What a NUDIX Domain Surface Asks of a Small Binder

What are we trying to bind? The target is a NUDIX domain-containing protein from Mycoplasmatota, possibly one domain of a longer chain. NUDIX proteins are best known as hydrolases that act on nucleoside diphosphate-linked compounds. The binder is a minibinder of 83 residues. Nothing here is measured: the structures are computed, and every effect on binding comes from how a structure prediction model scores the interface.

The target's sequence: MRRYNLIMVLDPSEQHILMCHRQSDPYKGKYNLVGGKIDDGEVIINSAYRELFEETGITRDEITLYPYLDFLWHPIKMSMNVFIGRLKHSVTLVEEVHPLTWVSINENFFDSDLYAGEGNIGHMVQIYHEIRGEIFDN

The starting binder's sequence: MKRKFLTREEIREQLRIVRKAIKRLEKRARESNNEDLKIILKAAREVERKLREYLRGNPPSSDLTYLQMFRWMKPIIIMFYLF

Predicted structure:
Amino acid sequence: MRRYNLIMVLDPSEQHILMCHRQSDPYKGKYNLVGGKIDDGEVIINSAYRELFEETGITRDEITLYPYLDFLWHPIKMSMNVFIGRLKHSVTLVEEVHPLTWVSINENFFDSDLYAGEGNIGHMVQIYHEIRGEIFDN
Amino acid sequence: MKRKFLTREEIREQLRIVRKAIKRLEKRARESNNEDLKIILKAAREVERKLREYLRGNPPSSDLTYLQMFRWMKPIIIMFYLF
Repeated sequence: MRRYNLIMVLDPSEQHILMCHRQSDPYKGKYNLVGGKIDDGEVIINSAYRELFEETGITRDEITLYPYLDFLWHPIKMSMNVFIGRLKHSVTLVEEVHPLTWVSINENFFDSDLYAGEGNIGHMVQIYHEIRGEIFDN
Repeated sequence: MKRKFLTREEIREQLRIVRKAIKRLEKRARESNNEDLKIILKAAREVERKLREYLRGNPPSSDLTYLQMFRWMKPIIIMFYLF
């Protein structure tokens, strides 16, 4: 089973989502969510915190990650766990490989010329709009 | 936030997005001869058919929310992030 994560990181205002500018395939040159491969034997939530820290410098005490969407595709032996979190305060980012940027949550994430996933980031963000207020405590 | 019913134009836009993805999958499948891409392409064509058949029921037999339509999309979402 090839296991992957994605992390939707919102700024404290919930008006921006953290994206990386892909420097390698898949989707080289497009903007994608932070994420990567879950290591063999790694606890799934720990993999999300590890990938987030490695790629962005964001630490566990700066954000709480919640399970958001789970996908399992048996025919190709692949899974993906999407996490969502809101930063407790503004942070200084530490880029690893991919440059990072904050993008308005009102962008057209279905634009497959700019955003990875053939429109699927658009679905993930639209679900957030449909269920906001049900994810984070105030 | 109130849940909204999708307009027919919003569903047509989703159909255009899926059709564009199908064209890209067809190209990748020809170039790589990858069996996983053939499986994904079949699933994407099923999603396209569901959207098209919904639009064919004029007027629709029931209103459709985004989350209800998303259930049709789930089988192909995982595959698009890794290609």

Where does the binder sit? The target offers a largely nonpolar surface, with F71, W73 and M78 on its strands, F110 in a loop, and H123 and I127 on a helix. Acidic residues, D113, E118 and E130, lie around it. In the starting model, three binder helices cover this site. Helix 1 brings K20 and R24 to the acids, helix 2 sets I39 and A43 against W73, and helix 3 supplies most of the nonpolar contact. This start is the first incumbent, and each design below is compared with the incumbent of its moment.

Take K20H first. On the binder's helix 1, K20 forms a salt bridge with the target's D113. Were the binder to carry histidine here, how would it fare against the incumbent? Likely on par, so the incumbent stays. H20 is modelled with a hydrogen bond to the target's S112 instead. Perhaps one polar contact makes up for the other.

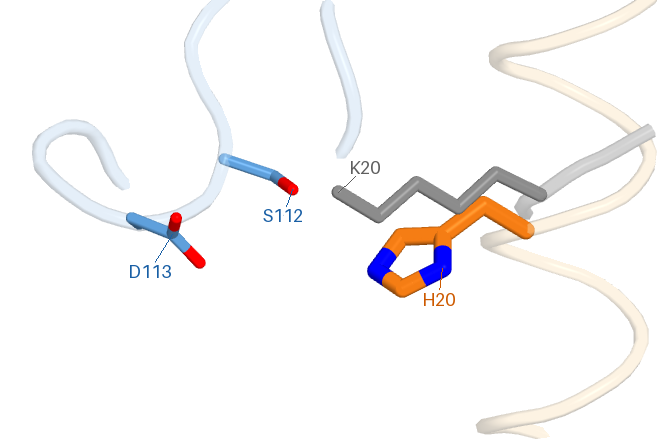
Close-up of K20H, with the old side chain in gray, the new one in orange and the target's S112 and D113 in blue. Each close-up shows one of several predicted models, with close polar atoms joined by dashes; the text counts only contacts that most of the models share.

Now three replacements at once: D36M, F70N and F80K. In the incumbent, D36 touches the target's I76, F70 lies against F71, H123 and I127, and F80 meets G117 and N120. Say whether the trio raises binding. It doesn't; predicted binding falls far below the incumbent, which stays. The model gives no dependable placement, so there are no new contacts to read. Putting polar N70 where an aromatic ring met nonpolar residues may be part of the trouble, but the trio can't be separated.

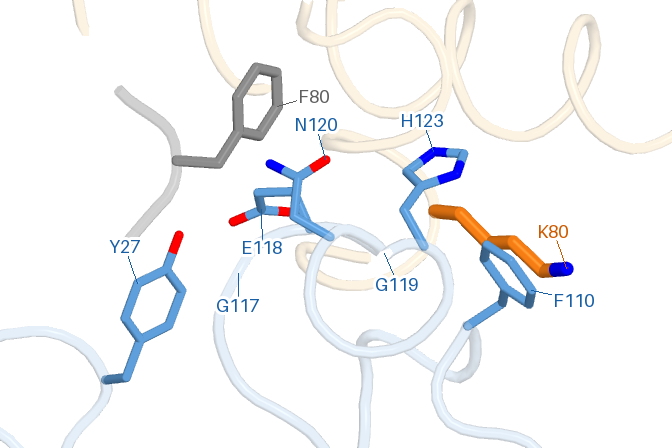
Close-up of F80K, the variant laid onto the earlier design's pose, with the target's Y27, F110, G117, E118, G119, N120 and H123.

What about I77Q alone? I77, on helix 3, touches the target's F71, N120 and H123, and its backbone hydrogen-bonds to N120. Classify the effect on binding: increased, decreased or unchanged? Decreased, and by a large predicted margin, so the incumbent stays. Q77 keeps only N120. The likely reason is that a polar side chain is a poor substitute for a nonpolar one beside F71.

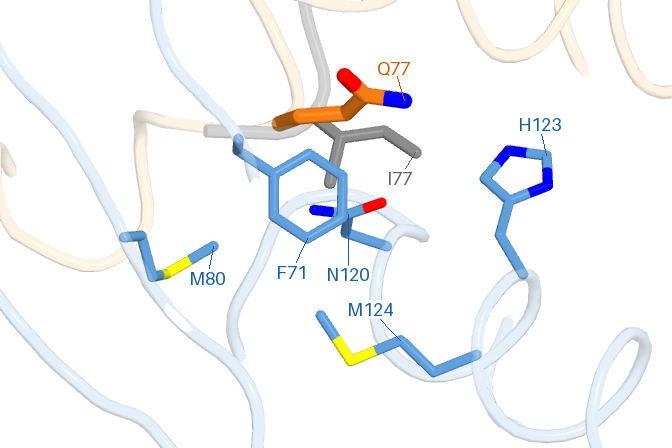
Close-up of I77Q, with the target's F71, M80, N120, H123 and M124.

The same isoleucine can be replaced by threonine, I77T, which is smaller and still branched. The contacts at stake are the same: F71, N120 and H123. Does the binder bind better with it? No, far worse, by prediction, and the incumbent stays. The modelled complex is too uncertain to show what T77 touches. Lost nonpolar bulk would fit both this result and the glutamine's.

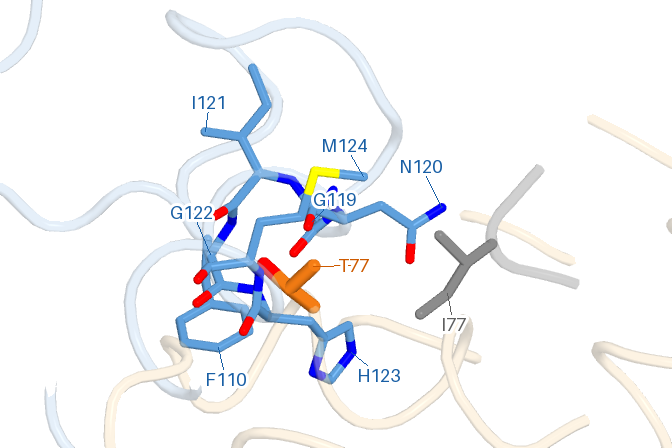
Close-up of I77T, the variant laid onto the earlier design's pose, with the target's F110, G119, N120, I121, G122, H123 and M124.

F70L swaps one nonpolar residue for another. F70 sits on helix 3 against the target's F71, H123 and I127. Is complex formation favoured or disfavoured? Disfavoured, the model predicts: plainly worse, though not drastically, and the incumbent stays. L70 still reaches F71 and H123 and adds N120 and M124, but I127 is lost. Since contact remains, the missing aromatic ring is a reasonable suspect.

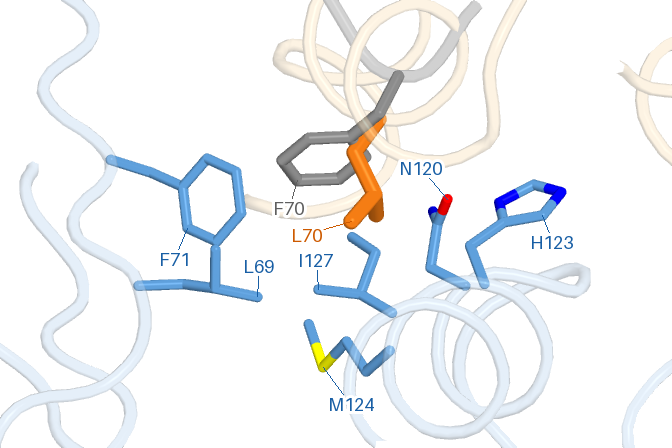
Close-up of F70L, the old binder laid onto the new pose, with the target's L69, F71, N120, H123, M124 and I127.

Next, Y66N, M73K and I78D together, all on helix 3. Y66 touches the target's H123, Q126 and E130, with a hydrogen bond to H123; M73 meets H123; I78 lies against W73, M78, S79 and M80. How would the binder fare with all three? Likely far worse than the incumbent, which stays. No trustworthy arrangement emerges, so the new contacts are unknown. A charged D78 among nonpolar residues looks costly, but nothing here isolates it.

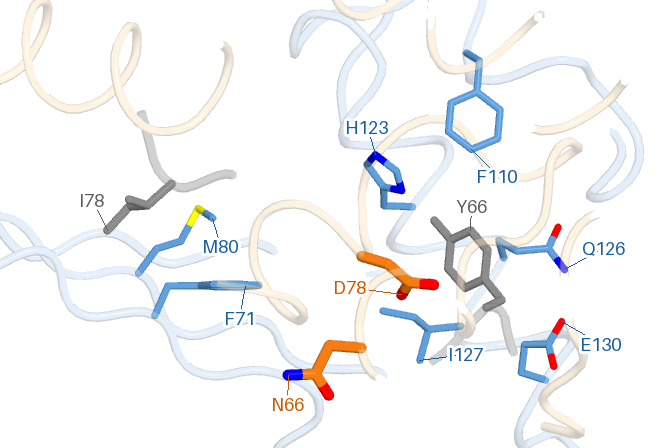
Close-up of I78D and Y66N, the variant laid onto the earlier design's pose, with the target's F71, M80, F110, H123, Q126, I127 and E130.

Consider R3K, Y66S and F80R. R3 has no lasting contact with the target, Y66 touches H123, Q126 and E130, and F80 touches G117 and N120. Say whether this set raises binding. It doesn't; it is predicted to lower it, plainly, and the incumbent stays. K3 comes only loosely near Q126 and E130. S66 meets I127 and hydrogen-bonds to E130, while R80 reaches L6 and Y27 and hydrogen-bonds to N32 and N120. New polar contacts evidently don't rescue the set; the loss of the ring at 66 may weigh more.

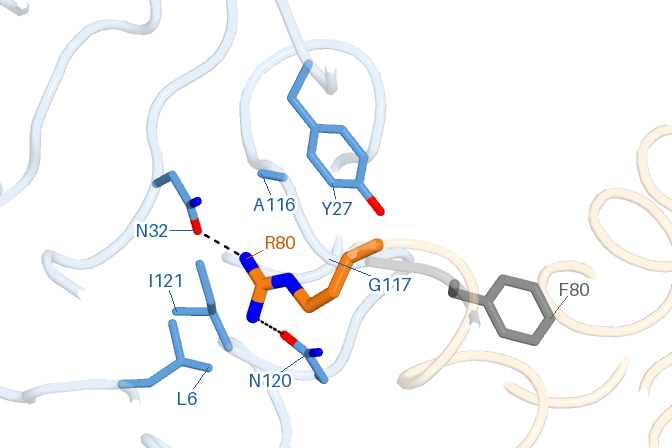
Close-up of F80R, the old binder laid onto the new pose, with the target's L6, Y27, N32, A116, G117, N120 and I121.

L67E puts a negative charge on helix 3, where L67 touches the target's I127. Classify its effect. Increased: the binder is predicted to bind better, and L67E is carried forward in a new incumbent. E67 lies against L69 and I127, and the whole pose shifts. Neither neighbour is a partner for the charge, so the contacts don't explain the gain.

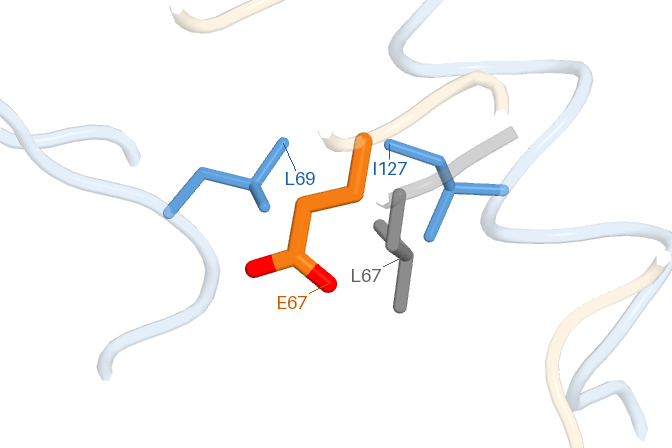
Close-up of L67E, the old binder laid onto the new pose, with the target's L69 and I127.

At the chain's end comes F83D. In the new incumbent, F83 touches the target's Y4 and G36. Does the binder bind better with aspartate? No, about the same, by prediction, so the incumbent stays. D83 makes no lasting contact with the target, which suggests that F83's contacts contribute little.

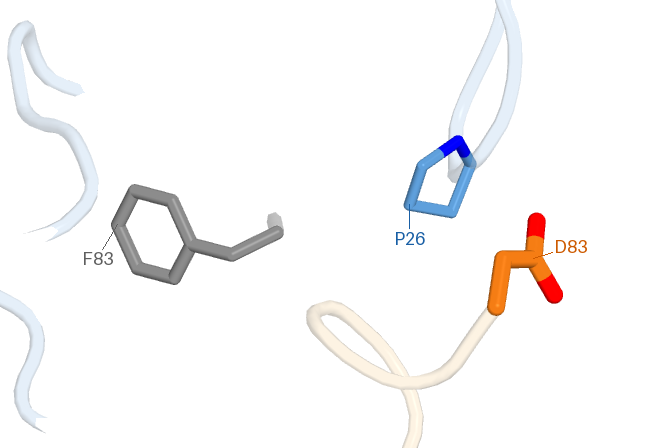
Close-up of F83D, the old binder laid onto the new pose, with the target's P26.

M1S, M69A and F83M come as a group. M1 only grazes the target's E134, M69 touches H123, and F83 touches Y4 and G36. Is complex formation favoured or disfavoured? Disfavoured, plainly, in the model's estimate; the incumbent stays. The backbone of S1 hydrogen-bonds to E134, A69 still meets H123, and M83 comes only lightly near P26. The smaller side chain at 69 may give less nonpolar contact, but the group hides which replacement matters.

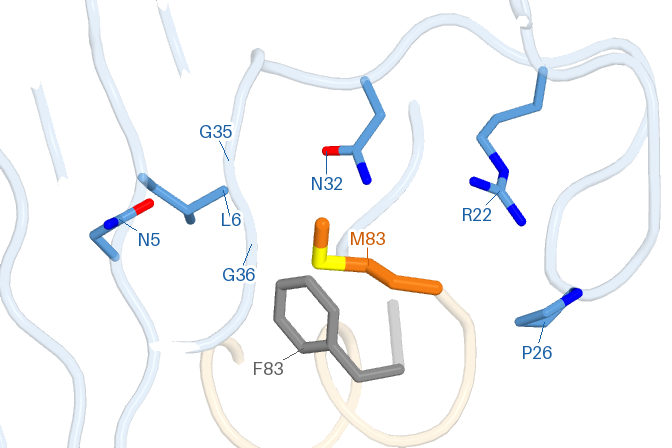
Close-up of F83M, with the target's N5, L6, R22, P26, N32, G35 and G36.

Now R3E, A43L and L82M. R3 has a slight contact with the target's E130, A43 sits against W73, and L82 has loose contacts with R22, P26, Y27 and N32. How would this binder fare? Likely far worse than the incumbent, which stays. E3 remains loosely near E130, L43 still meets W73, M82 touches R2 and M78, and the binder's I39 loses W73. Bringing E3 near E130 sets like charges together, yet so faint a contact hardly accounts for so large a drop.

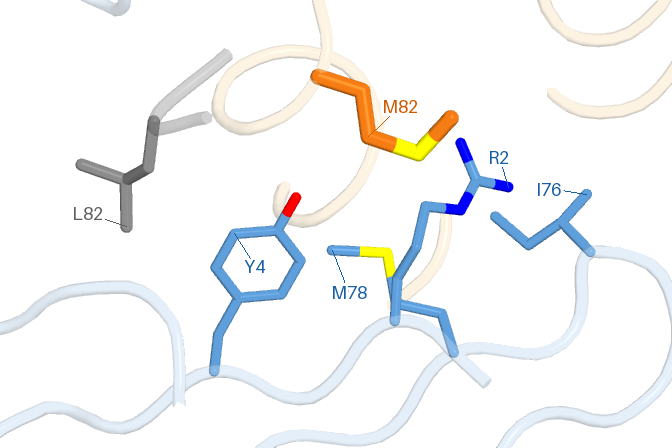
Close-up of L82M, the old binder laid onto the new pose, with the target's R2, Y4, I76 and M78.

Y66W exchanges one aromatic residue for a larger one. In the incumbent, Y66 touches the target's F110 and Q126. Say whether tryptophan raises binding. It doesn't; predicted binding is flat, and the incumbent stays. W66 keeps both contacts and adds H123. Both side chains are aromatic, which may be why so little changes.

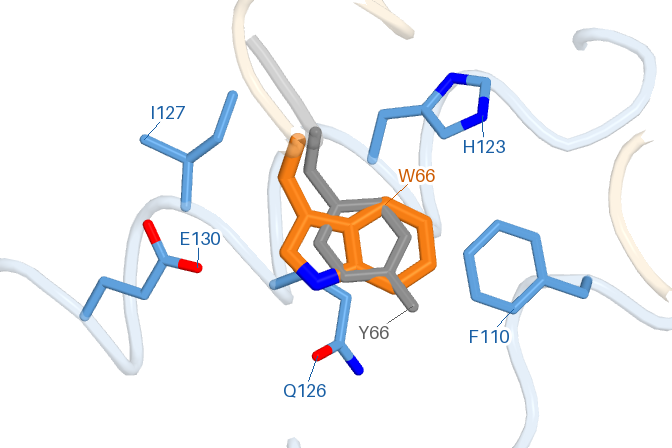
Close-up of Y66W, with the target's F110, H123, Q126, I127 and E130.

Take I40V, K74A and I76L together. I40 touches the target's W73 and I76, K74 has a faint contact with N120, and I76 of the binder touches F71 and M78. Classify the effect. Increased, by prediction, and all three replacements join L67E in the new incumbent. V40 keeps W73. A74 lies against F71, its backbone hydrogen-bonded to N120, and L76 now meets E118. A small nonpolar residue beside F71 may suit better than a lysine, though the three can't be told apart.

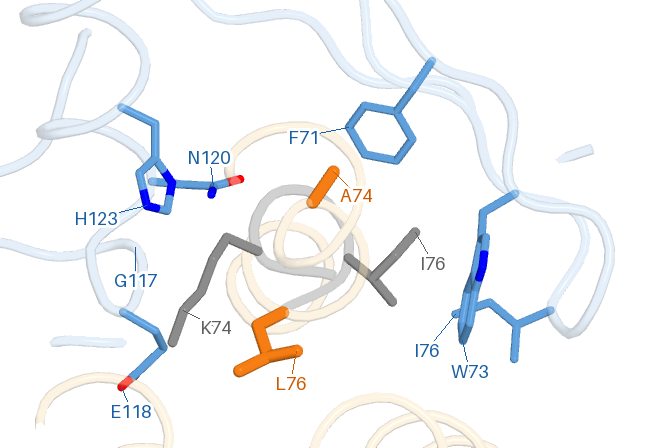
Close-up of K74A and I76L, with the target's F71, W73, I76, G117, E118, N120 and H123.

Does Y66W fare differently on this new background? Y66 again touches the target's F110 and Q126. Does the binder bind better with it? No, about the same, the model says, and the incumbent stays. W66 again adds H123, while the salt bridge between the binder's K20 and the target's D113 disappears. The two changes may offset each other.

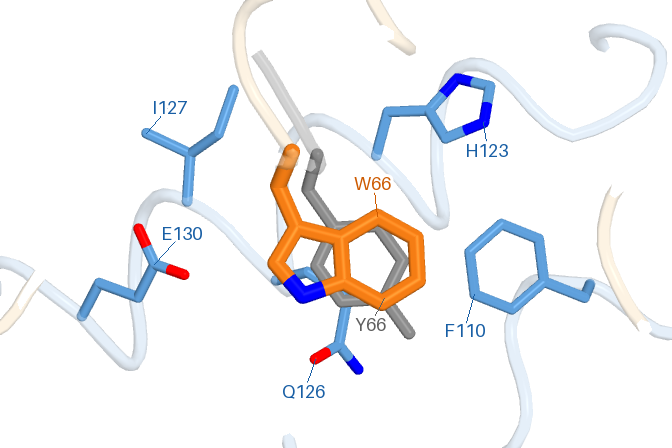
Close-up of Y66W on the newer incumbent, with the target's F110, H123, Q126, I127 and E130.

F80E is a sharper change in character. F80 now touches the target's Y27, N32, A116 and G117. Is complex formation favoured or disfavoured? Neither; it is predicted to be unaffected, and the incumbent stays. E80 keeps only Y27. That so much contact can go at no predicted cost suggests that position 80 carries little of the binding.

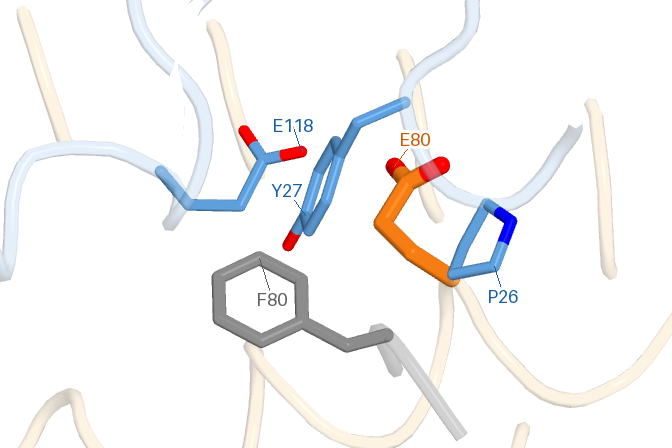
Close-up of F80E, the old binder laid onto the new pose, with the target's P26, Y27 and E118.

What if Y66W arrives with I77L and I78T? Y66 touches the target's F110 and Q126, I77 touches M80 and N120, and I78 touches F71 and M78. How would this binder fare? Likely better than the incumbent, so all three are carried forward. W66 adds H123, L77 meets F71, G117 and N120, and T78 holds F71 and M78 and adds I76. Y66W alone was flat, so the gain probably needs one or both of its partners; L77 at least keeps its nonpolar bulk.

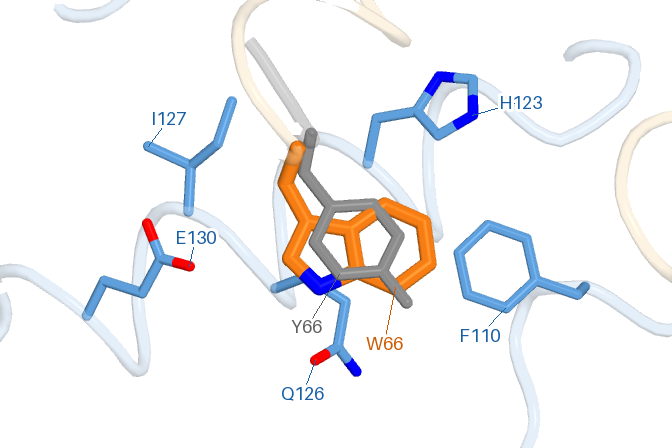
Close-up of Y66W in the three-replacement design, with the target's F110, H123, Q126, I127 and E130.

And F80L? F80 here touches the target's R22, P26 and Y27. Say whether leucine raises binding. It doesn't; predicted binding is flat, and the incumbent stays. L80 keeps Y27 and picks up L6 and G117. Leucine is nonpolar too, which may be why the exchange is neutral.

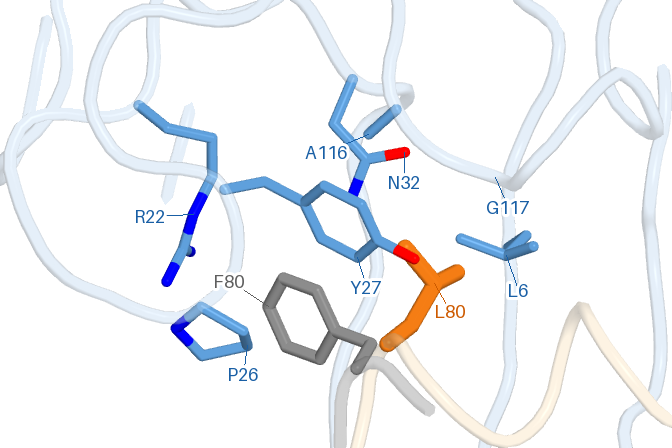
Close-up of F80L, with the target's L6, R22, P26, Y27, N32, A116 and G117.

Which design stands at the end? The one carrying I40V, Y66W, L67E, K74A, I76L, I77L and I78T, predicted to bind far better than the start.

The final binder's sequence: MKRKFLTREEIREQLRIVRKAIKRLEKRARESNNEDLKIVLKAAREVERKLREYLRGNPPSSDLTWEQMFRWMAPLLTMFYLF

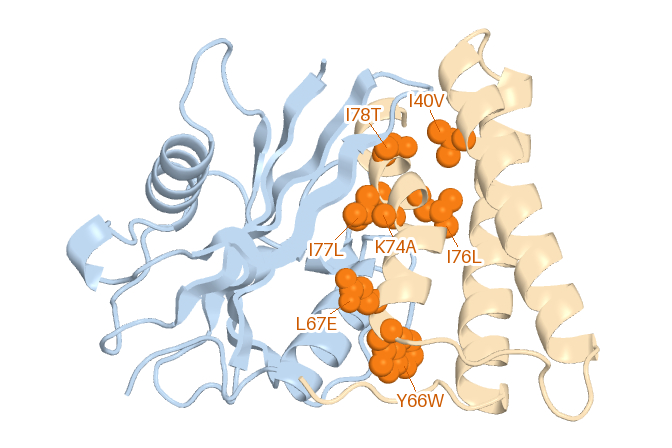
The whole final complex, with the target in pale blue, the binder in pale orange and the side chains that differ from the start as orange spheres.

So what does this target want from a binder? The predictions favor a nonpolar helix 3 set against F71 and H123. Position 77 needs a bulky nonpolar side chain: glutamine and threonine each fail badly alone, while leucine belongs to a set that gains. Position 70 favors phenylalanine over leucine. Position 66 accepts tyrosine or tryptophan; asparagine and serine appear only in sets that lose. At 78, threonine sits in a gaining set and aspartate in a losing one, so mild polarity seems tolerable there and charge is doubtful.

Helix 2 faces the target's W73 with modest nonpolar residues, V40 and A43; a larger leucine at 43 appears only in a set that fails. On helix 1, K20 and R24 suit the acidic D113 and E118, although histidine at 20 costs nothing by prediction.

Where is there freedom? Position 80 takes glutamate or leucine without predicted change, and 83 takes aspartate. Glutamate at 67 helps, for reasons the contacts leave open. What the predictions advise against is polar side chains at 77, loss of the ring at 70, and, more tentatively, loss of the ring at 66.